Biochemist: The target is a nuclear transport factor 2 family protein from Actinomycetes, with this sequence: MPAHGGFAPAPEDVEEVLAWFARYDALAVARDIEAMADQAMFPVNEVTDGQAETCDRERFVAQMTQELGGAGDIAMESARTPHFINENLVFVVTDATITAAGHSQQVRYGDLLVRCGGEWKFQTMVQGGWGES

The starting design is a 94-residue minibinder: SEEVERFKARMRRLVAELEALGSPATALIIFALNHLFGRAGAKSFRVEVFAGYKNFRKFYEPAKGDFSPADFRVLAKVRQAFEDQIRKLEEQAQ

Predicted starting complex, target first:
Amino acid sequence: MPAHGGFAPAPEDVEEVLAWFARYDALAVARDIEAMADQAMFPVNEVTDGQAETCDRERFVAQMTQELGGAGDIAMESARTPHFINENLVFVVTDATITAAGHSQQVRYGDLLVRCGGEWKFQTMVQGGWGES
Amino acid sequence: SEEVERFKARMRRLVAELEALGSPATALIIFALNHLFGRAGAKSFRVEVFAGYKNFRKFYEPAKGDFSPADFRVLAKVRQAFEDQIRKLEEQAQ
């Protein structure tokens, strides 16, 4: 008997989440910030070391514009590990390596996705410090 | 709040100087600083400054062997801006 209400994700559930992130990453590469914002359920919770606050769409767009505006020749390789709470709630841990001009840094962050109208959406973004691992 | 905006304005100008140099060696530092200053709102300023300095140093140390003299000059100003602000915050806590 499962201790968590009976949901055990199938490989297809995992692949759906990974594919969703691949599409989101492509939006970030394209700098399509409005399309990135469409992937969030606002207000979004932003959680970091010792604090949390909500973020509306306008603030999210401003934040993402700033973050992506200085990302010249940055390569990011991400490995994502979904942890399903149930079929409608998944927490995803991302381990990423950011590389530019032969320099690399590892970062780790988390995201809670909620299923909303049949689509996955960000509801909470978790990043300690600047994504310390 | 005026203190917060002055610090962020100073850092934005320094990031613009780094971007203008166009050095590949500082690209990850620019990314890290832009991530820091893209955060909106009412967060604890102290937390942002101390974490930002920690992250600045994390990205600085592996890359410093490839910095040009011009890179070092601007990055020294970035370090000084963090250290000045940390000093103010520590004095205010006393």

Where does it sit?

Structural biologist: Its second and third helices cover a site with a hydrophobic patch, including target I74, I98 and W130, acidic residues E46, E53 and E67, and polar residues such as Q66, H103 and Q105. The structures and effects on binding are a prediction model's estimates, plausible perhaps, but not measurements.

Biochemist: What does the binder substitution H35R do in helix 2?

Structural biologist: Predicted affinity holds level. H35 lies against target E67 and W130 and hydrogen-bonds to E67 and Q127. Arginine keeps those partners and forms a salt bridge with E67, for no net gain. Only a variant that comes out ahead replaces the parent sequence, so histidine stays.

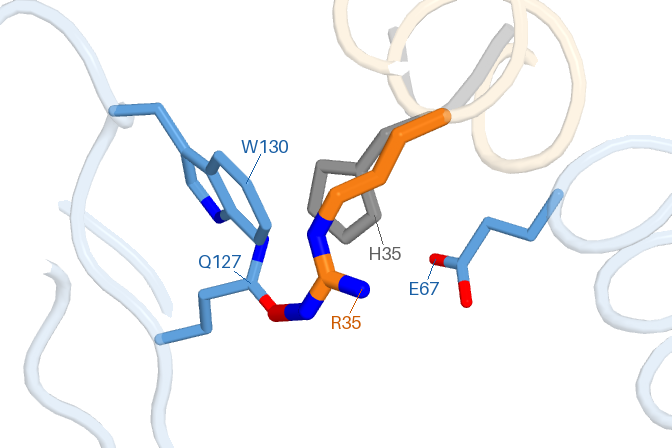
H35R, with the old side chain gray, the new one orange, and target E67, Q127 and W130 blue. These views use one predicted model apiece and draw its polar contacts as dashes; only those that persist from model to model count as bonds in the text.

Biochemist: And F59H, in helix 3?

Structural biologist: It is predicted to bind more weakly. F59 rests against target Q105, while the histidine variant cannot be placed reliably. A more polar ring may suit this spot poorly.

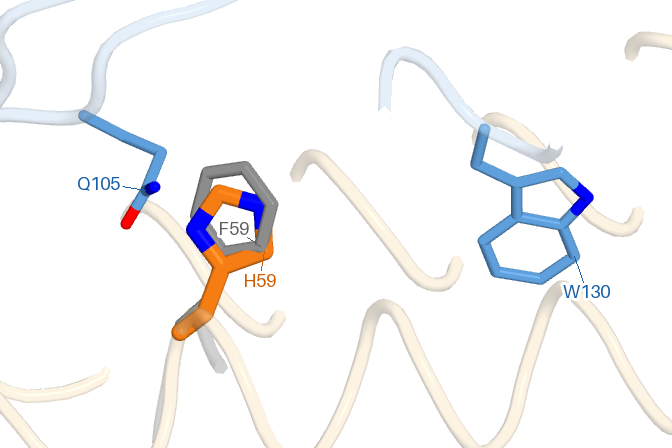
F59H beside target Q105 and W130.

Biochemist: How about E19Q/D66K, in helices 1 and 3?

Structural biologist: Predicted affinity falls. E19 only grazes target G69 and G70, whereas D66 hydrogen-bonds to target H103. Losing that bond is a plausible cause, but the new contacts are uncertain and the substitutions come together.

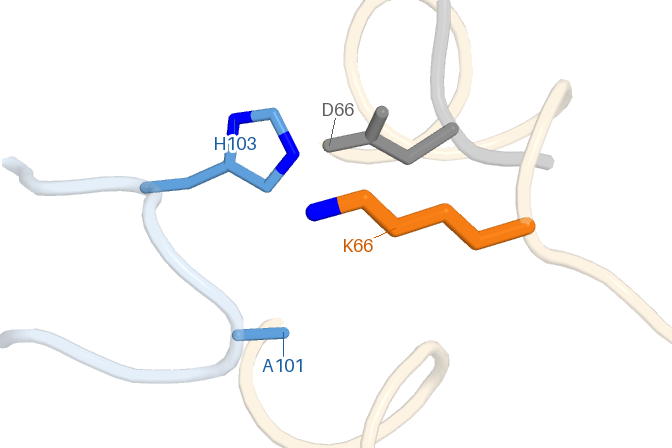
D66K near target A101 and H103.

Biochemist: What happens with F31H/A63Y?

Structural biologist: The pair comes out behind in the prediction, with no dependable placement. F31 in helix 2 nestles among target A71, I74, I98 and W130, and A63 in helix 3 touches target H103. Histidine may be too polar for the patch, tyrosine too bulky for its place, or both.

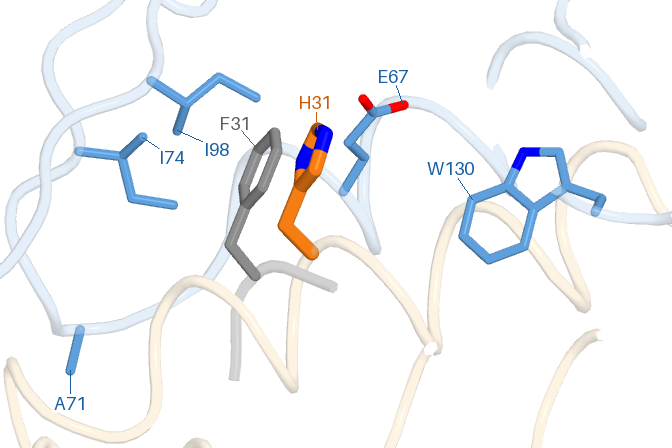
F31H among target A71, I74, I98 and W130.

Biochemist: And A63L alone?

Structural biologist: There is no real change in predicted affinity. Leucine meets target H103 as alanine does, so a larger aliphatic group seems to fit without adding anything. The parent sequence keeps alanine.

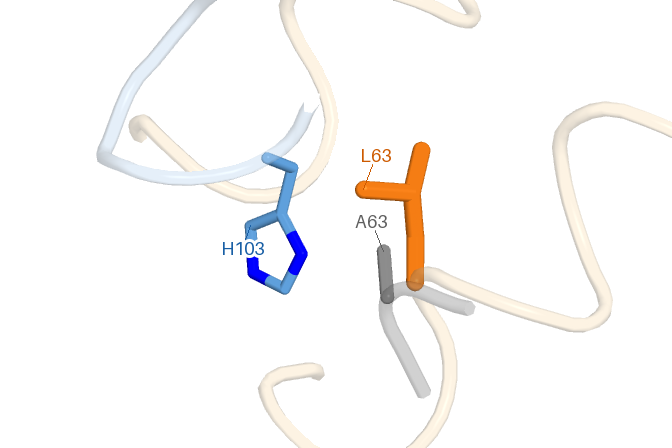
A63L next to target H103.

Biochemist: What about L28Q, in helix 2?

Structural biologist: This variant is predicted to bind more weakly. L28 fits against target I74, I98, A100, H103 and S104. Where glutamine would settle is unclear, but burying an amide against that partly nonpolar surface probably costs hydrogen bonds to water.

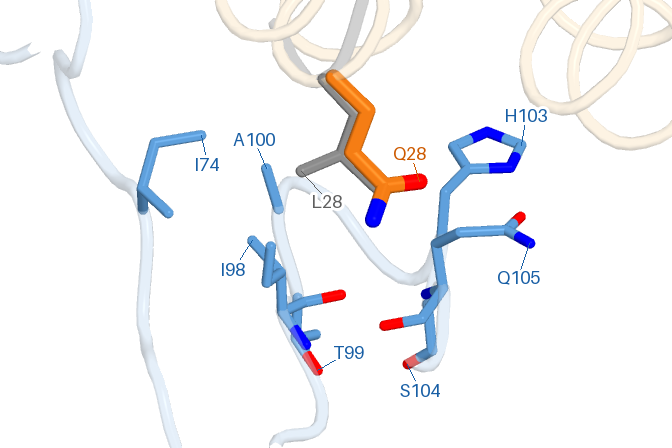
L28Q overlaid on the parent's pose, with target I74, I98, A100 and H103.

Biochemist: How does A51L fare, in helix 3?

Structural biologist: It comes out even in the prediction and is not kept. Alanine just reaches target G129, and leucine makes fuller contact. Glycine has no side chain, so there may be little hydrophobic surface to bury.

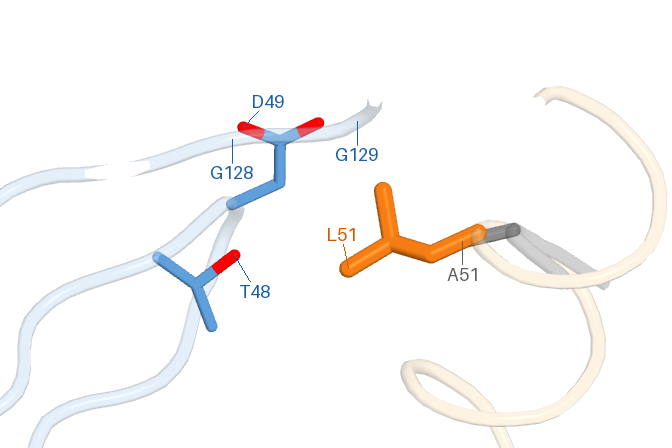
A51L near target T48, D49, G128 and G129.

Biochemist: And L28F?

Structural biologist: Predicted affinity drops, and leucine's fit around target I98 and A100 gives way to an uncertain arrangement. Since glutamine also falls behind, I infer that the position needs leucine's shape as well as its hydrophobicity.

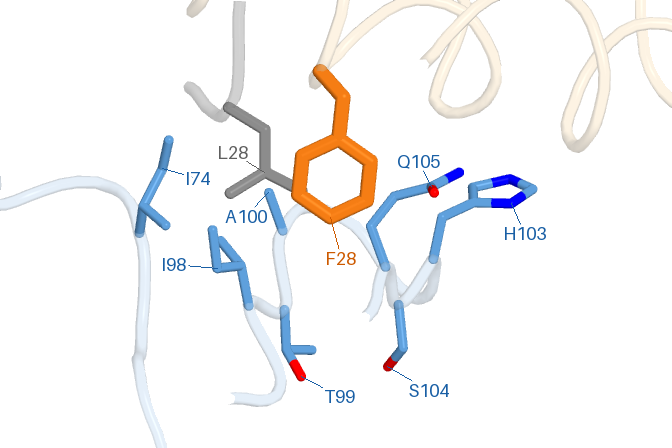
L28F with target I74, I98, A100 and H103.

Biochemist: What does N55F do in helix 3?

Structural biologist: Predicted binding is about the same. Both side chains lie against target W130. An aromatic ring can pair well with tryptophan, but no advantage appears here, and asparagine stays.

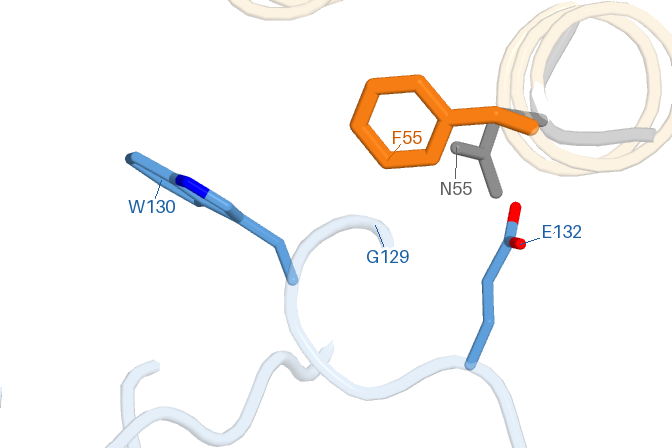
N55F beside target G129, W130 and E132.

Biochemist: Back at binder position 35, what about H35N?

Structural biologist: It comes out behind in the prediction, with its contacts unresolved. Histidine and arginine both reach target E67, Q127 and W130, and asparagine may be too short to span them.

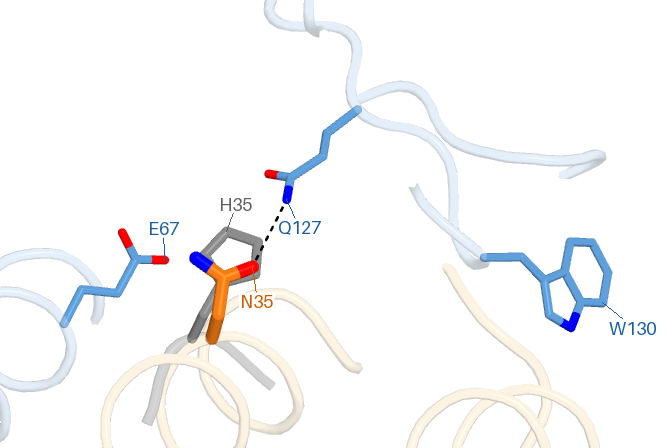
H35N with target E67, Q127 and W130.

Biochemist: And D66H?

Structural biologist: Weaker binding is predicted. Aspartate touches and hydrogen-bonds to target H103, while the histidine variant has no trustworthy placement. That suggests the carboxylate is the better partner for H103, consistent with the pair containing D66K.

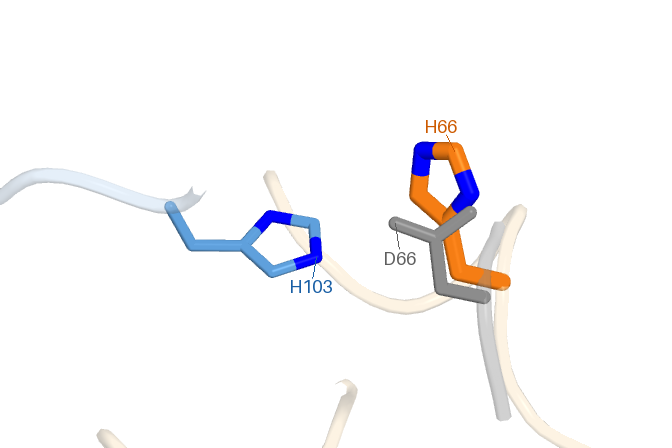
D66H next to target H103.

Biochemist: What comes of E48R/F59L, both in helix 3?

Structural biologist: Predicted affinity rises sharply, and this becomes the parent sequence. E48 has no steady target contact, while arginine brushes target T48 and Q127. Leucine keeps phenylalanine's contact with target Q105, which gains a hydrogen bond from binder N55 and loses contact with binder K58. Arginine may suit the acidic site, and the smaller leucine may let N55 approach, but neither can be credited alone.

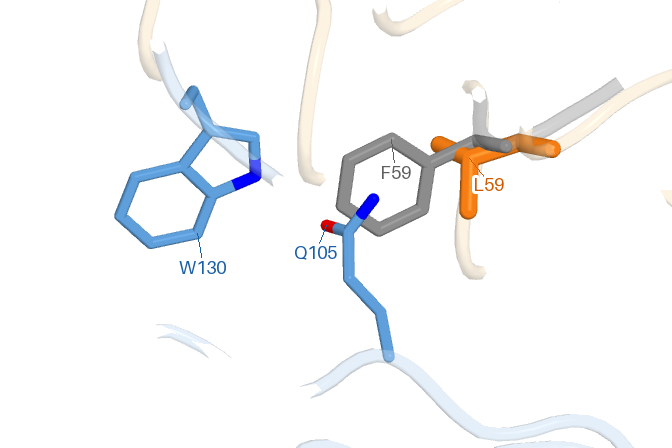
F59L beside target Q105 and W130.

Biochemist: How does L28F do on this parent sequence?

Structural biologist: It is predicted to bind far more weakly. Leucine here lies against target I98, T99, A100, H103 and S104, and the phenylalanine variant again cannot be positioned with confidence. The rigid ring seems a poor fit in either background.

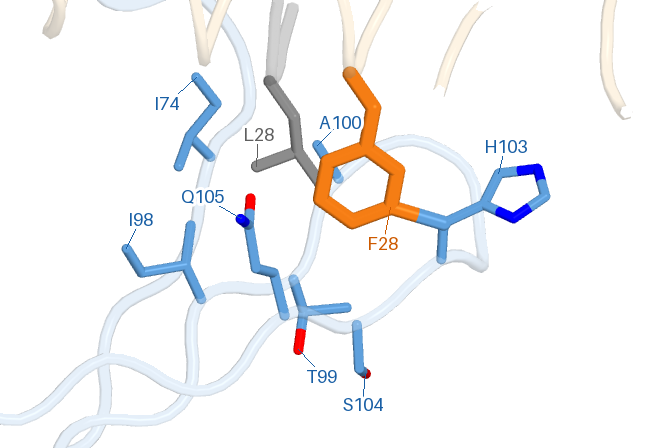
L28F among target I98, T99, A100, H103 and S104.

Biochemist: And A25S/A51L?

Structural biologist: Predicted affinity falls. Loop residue 25 skims target A101 either way, and L51 adds a glancing contact with target D49 to those with G129 and W130. Elsewhere, binder K43 and S44 lose their contacts with target E53, which may explain the decline. A51L is neutral on the earlier parent sequence, but that does not establish serine as the cause.

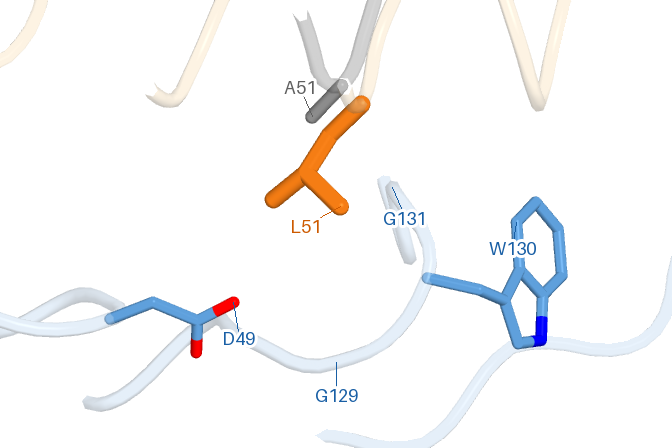
A51L near target D49, G129, W130 and G131.

Biochemist: What about K43P, in helix 3?

Structural biologist: It comes out far behind in the prediction. Lysine lies along target E53, whereas proline touches target Q51. Binder H35 and D66 also lose their hydrogen bonds to target Q127 and H103, and binder R39 no longer rests against target E67. Proline constrains the backbone, so it may shift the helices across the site.

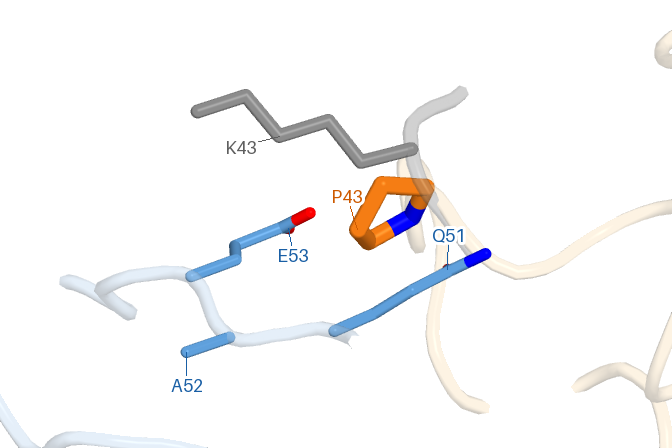
K43P with target Q51, A52 and E53.

Biochemist: And G41S, in the loop before that helix?

Structural biologist: This variant is predicted to bind more tightly and becomes the parent sequence. Glycine hardly reaches target E53 and R59, but serine hydrogen-bonds to E53. Binder K43 gains a bond to the backbone of target A52, while binder S44 loses its bond to E53. The added hydroxyl probably helps anchor the loop.

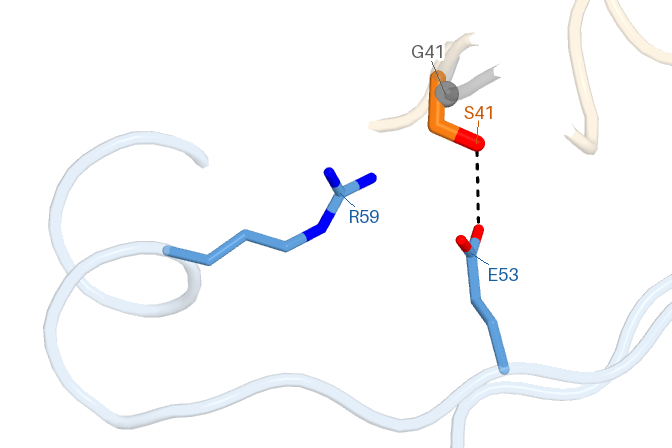
G41S beside target E53 and R59.

Biochemist: How does P24Q/A27W fare?

Structural biologist: Predicted affinity falls steeply, leaving the new contacts uncertain. P24, in the loop before helix 2, grazes target A101, and A27, within that helix, lightly touches target I74 and A100. Tryptophan could crowd the interface, or losing proline could loosen the loop.

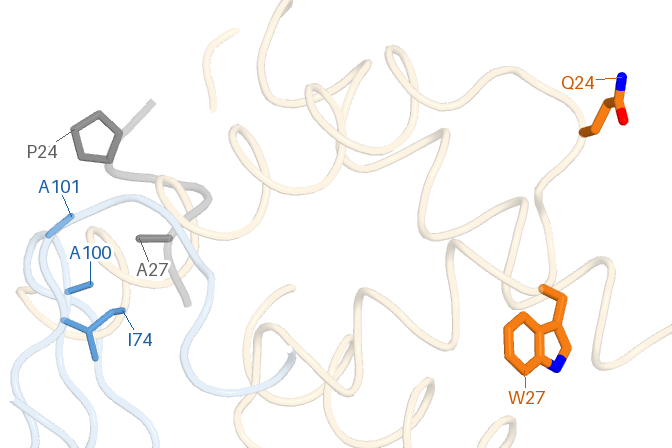
P24Q/A27W overlaid on the parent's pose, with target I74, A100 and A101.

Biochemist: And P24S by itself?

Structural biologist: Much weaker binding is predicted, again without a reliable placement. Proline's faint contact with target A101 hardly explains so large a loss. Both variants lacking it do badly, so its rigidity may hold the loop in shape.

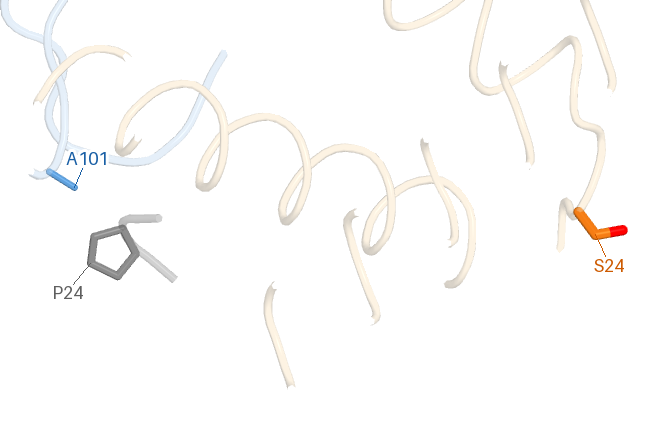
P24S overlaid on the parent's pose, near target A101.

Biochemist: What does F37I do in helix 2?

Structural biologist: It comes out far ahead in the prediction and is carried forward. Both side chains rest against target Q66, and elsewhere binder R48 loses a contact with target T48. The compact, branched isoleucine may fit better, but the contacts do not explain the gain.

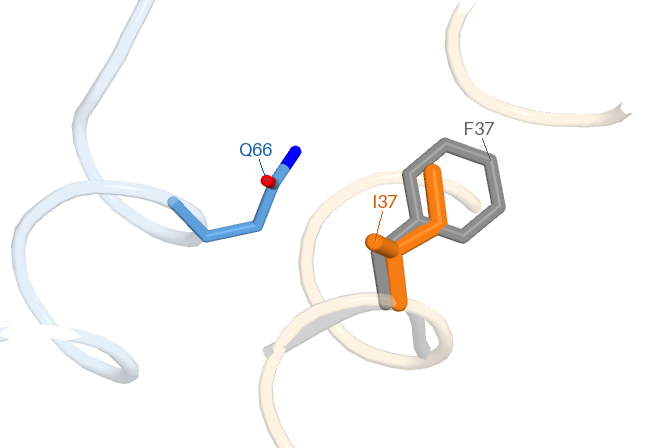
F37I next to target Q66.

Biochemist: Which design is best overall?

Structural biologist: The one carrying F37I/G41S/E48R/F59L, which has a confidently modelled interface and is predicted to bind far more tightly than the start: SEEVERFKARMRRLVAELEALGSPATALIIFALNHLIGRASAKSFRVRVFAGYKNFRKLYEPAKGDFSPADFRVLAKVRQAFEDQIRKLEEQAQ

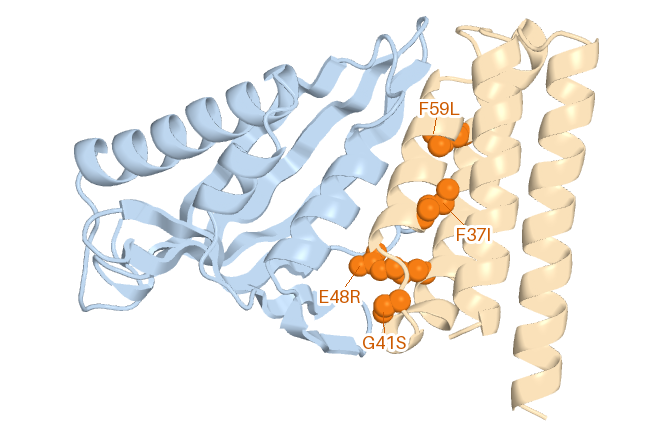
The final complex, with the target pale blue, the binder pale orange, and the F37I/G41S/E48R/F59L side chains as orange spheres.

Biochemist: So what does this target want from a binder?

Structural biologist: The predictions favor a hydrophobic center, with binder L28 against target I98 and A100, and binder F31 against target I74, I98 and W130. Around it they favor matched polar groups: binder H35 (or arginine) for target Q127, R39 for target E46 and E67, S41 for target E53, N55 for target Q105, and D66 for target H103. They prefer isoleucine to phenylalanine at binder position 37, and favor R48 and L59 as a pair.

Extra bulk alone at binder positions 51, 55 or 63 brings no predicted gain. The predictions argue against glutamine or phenylalanine at 28, asparagine at 35, and histidine at 59 or 66. Backbone shape appears to matter too, since they favor keeping proline at 24 and avoiding it at 43.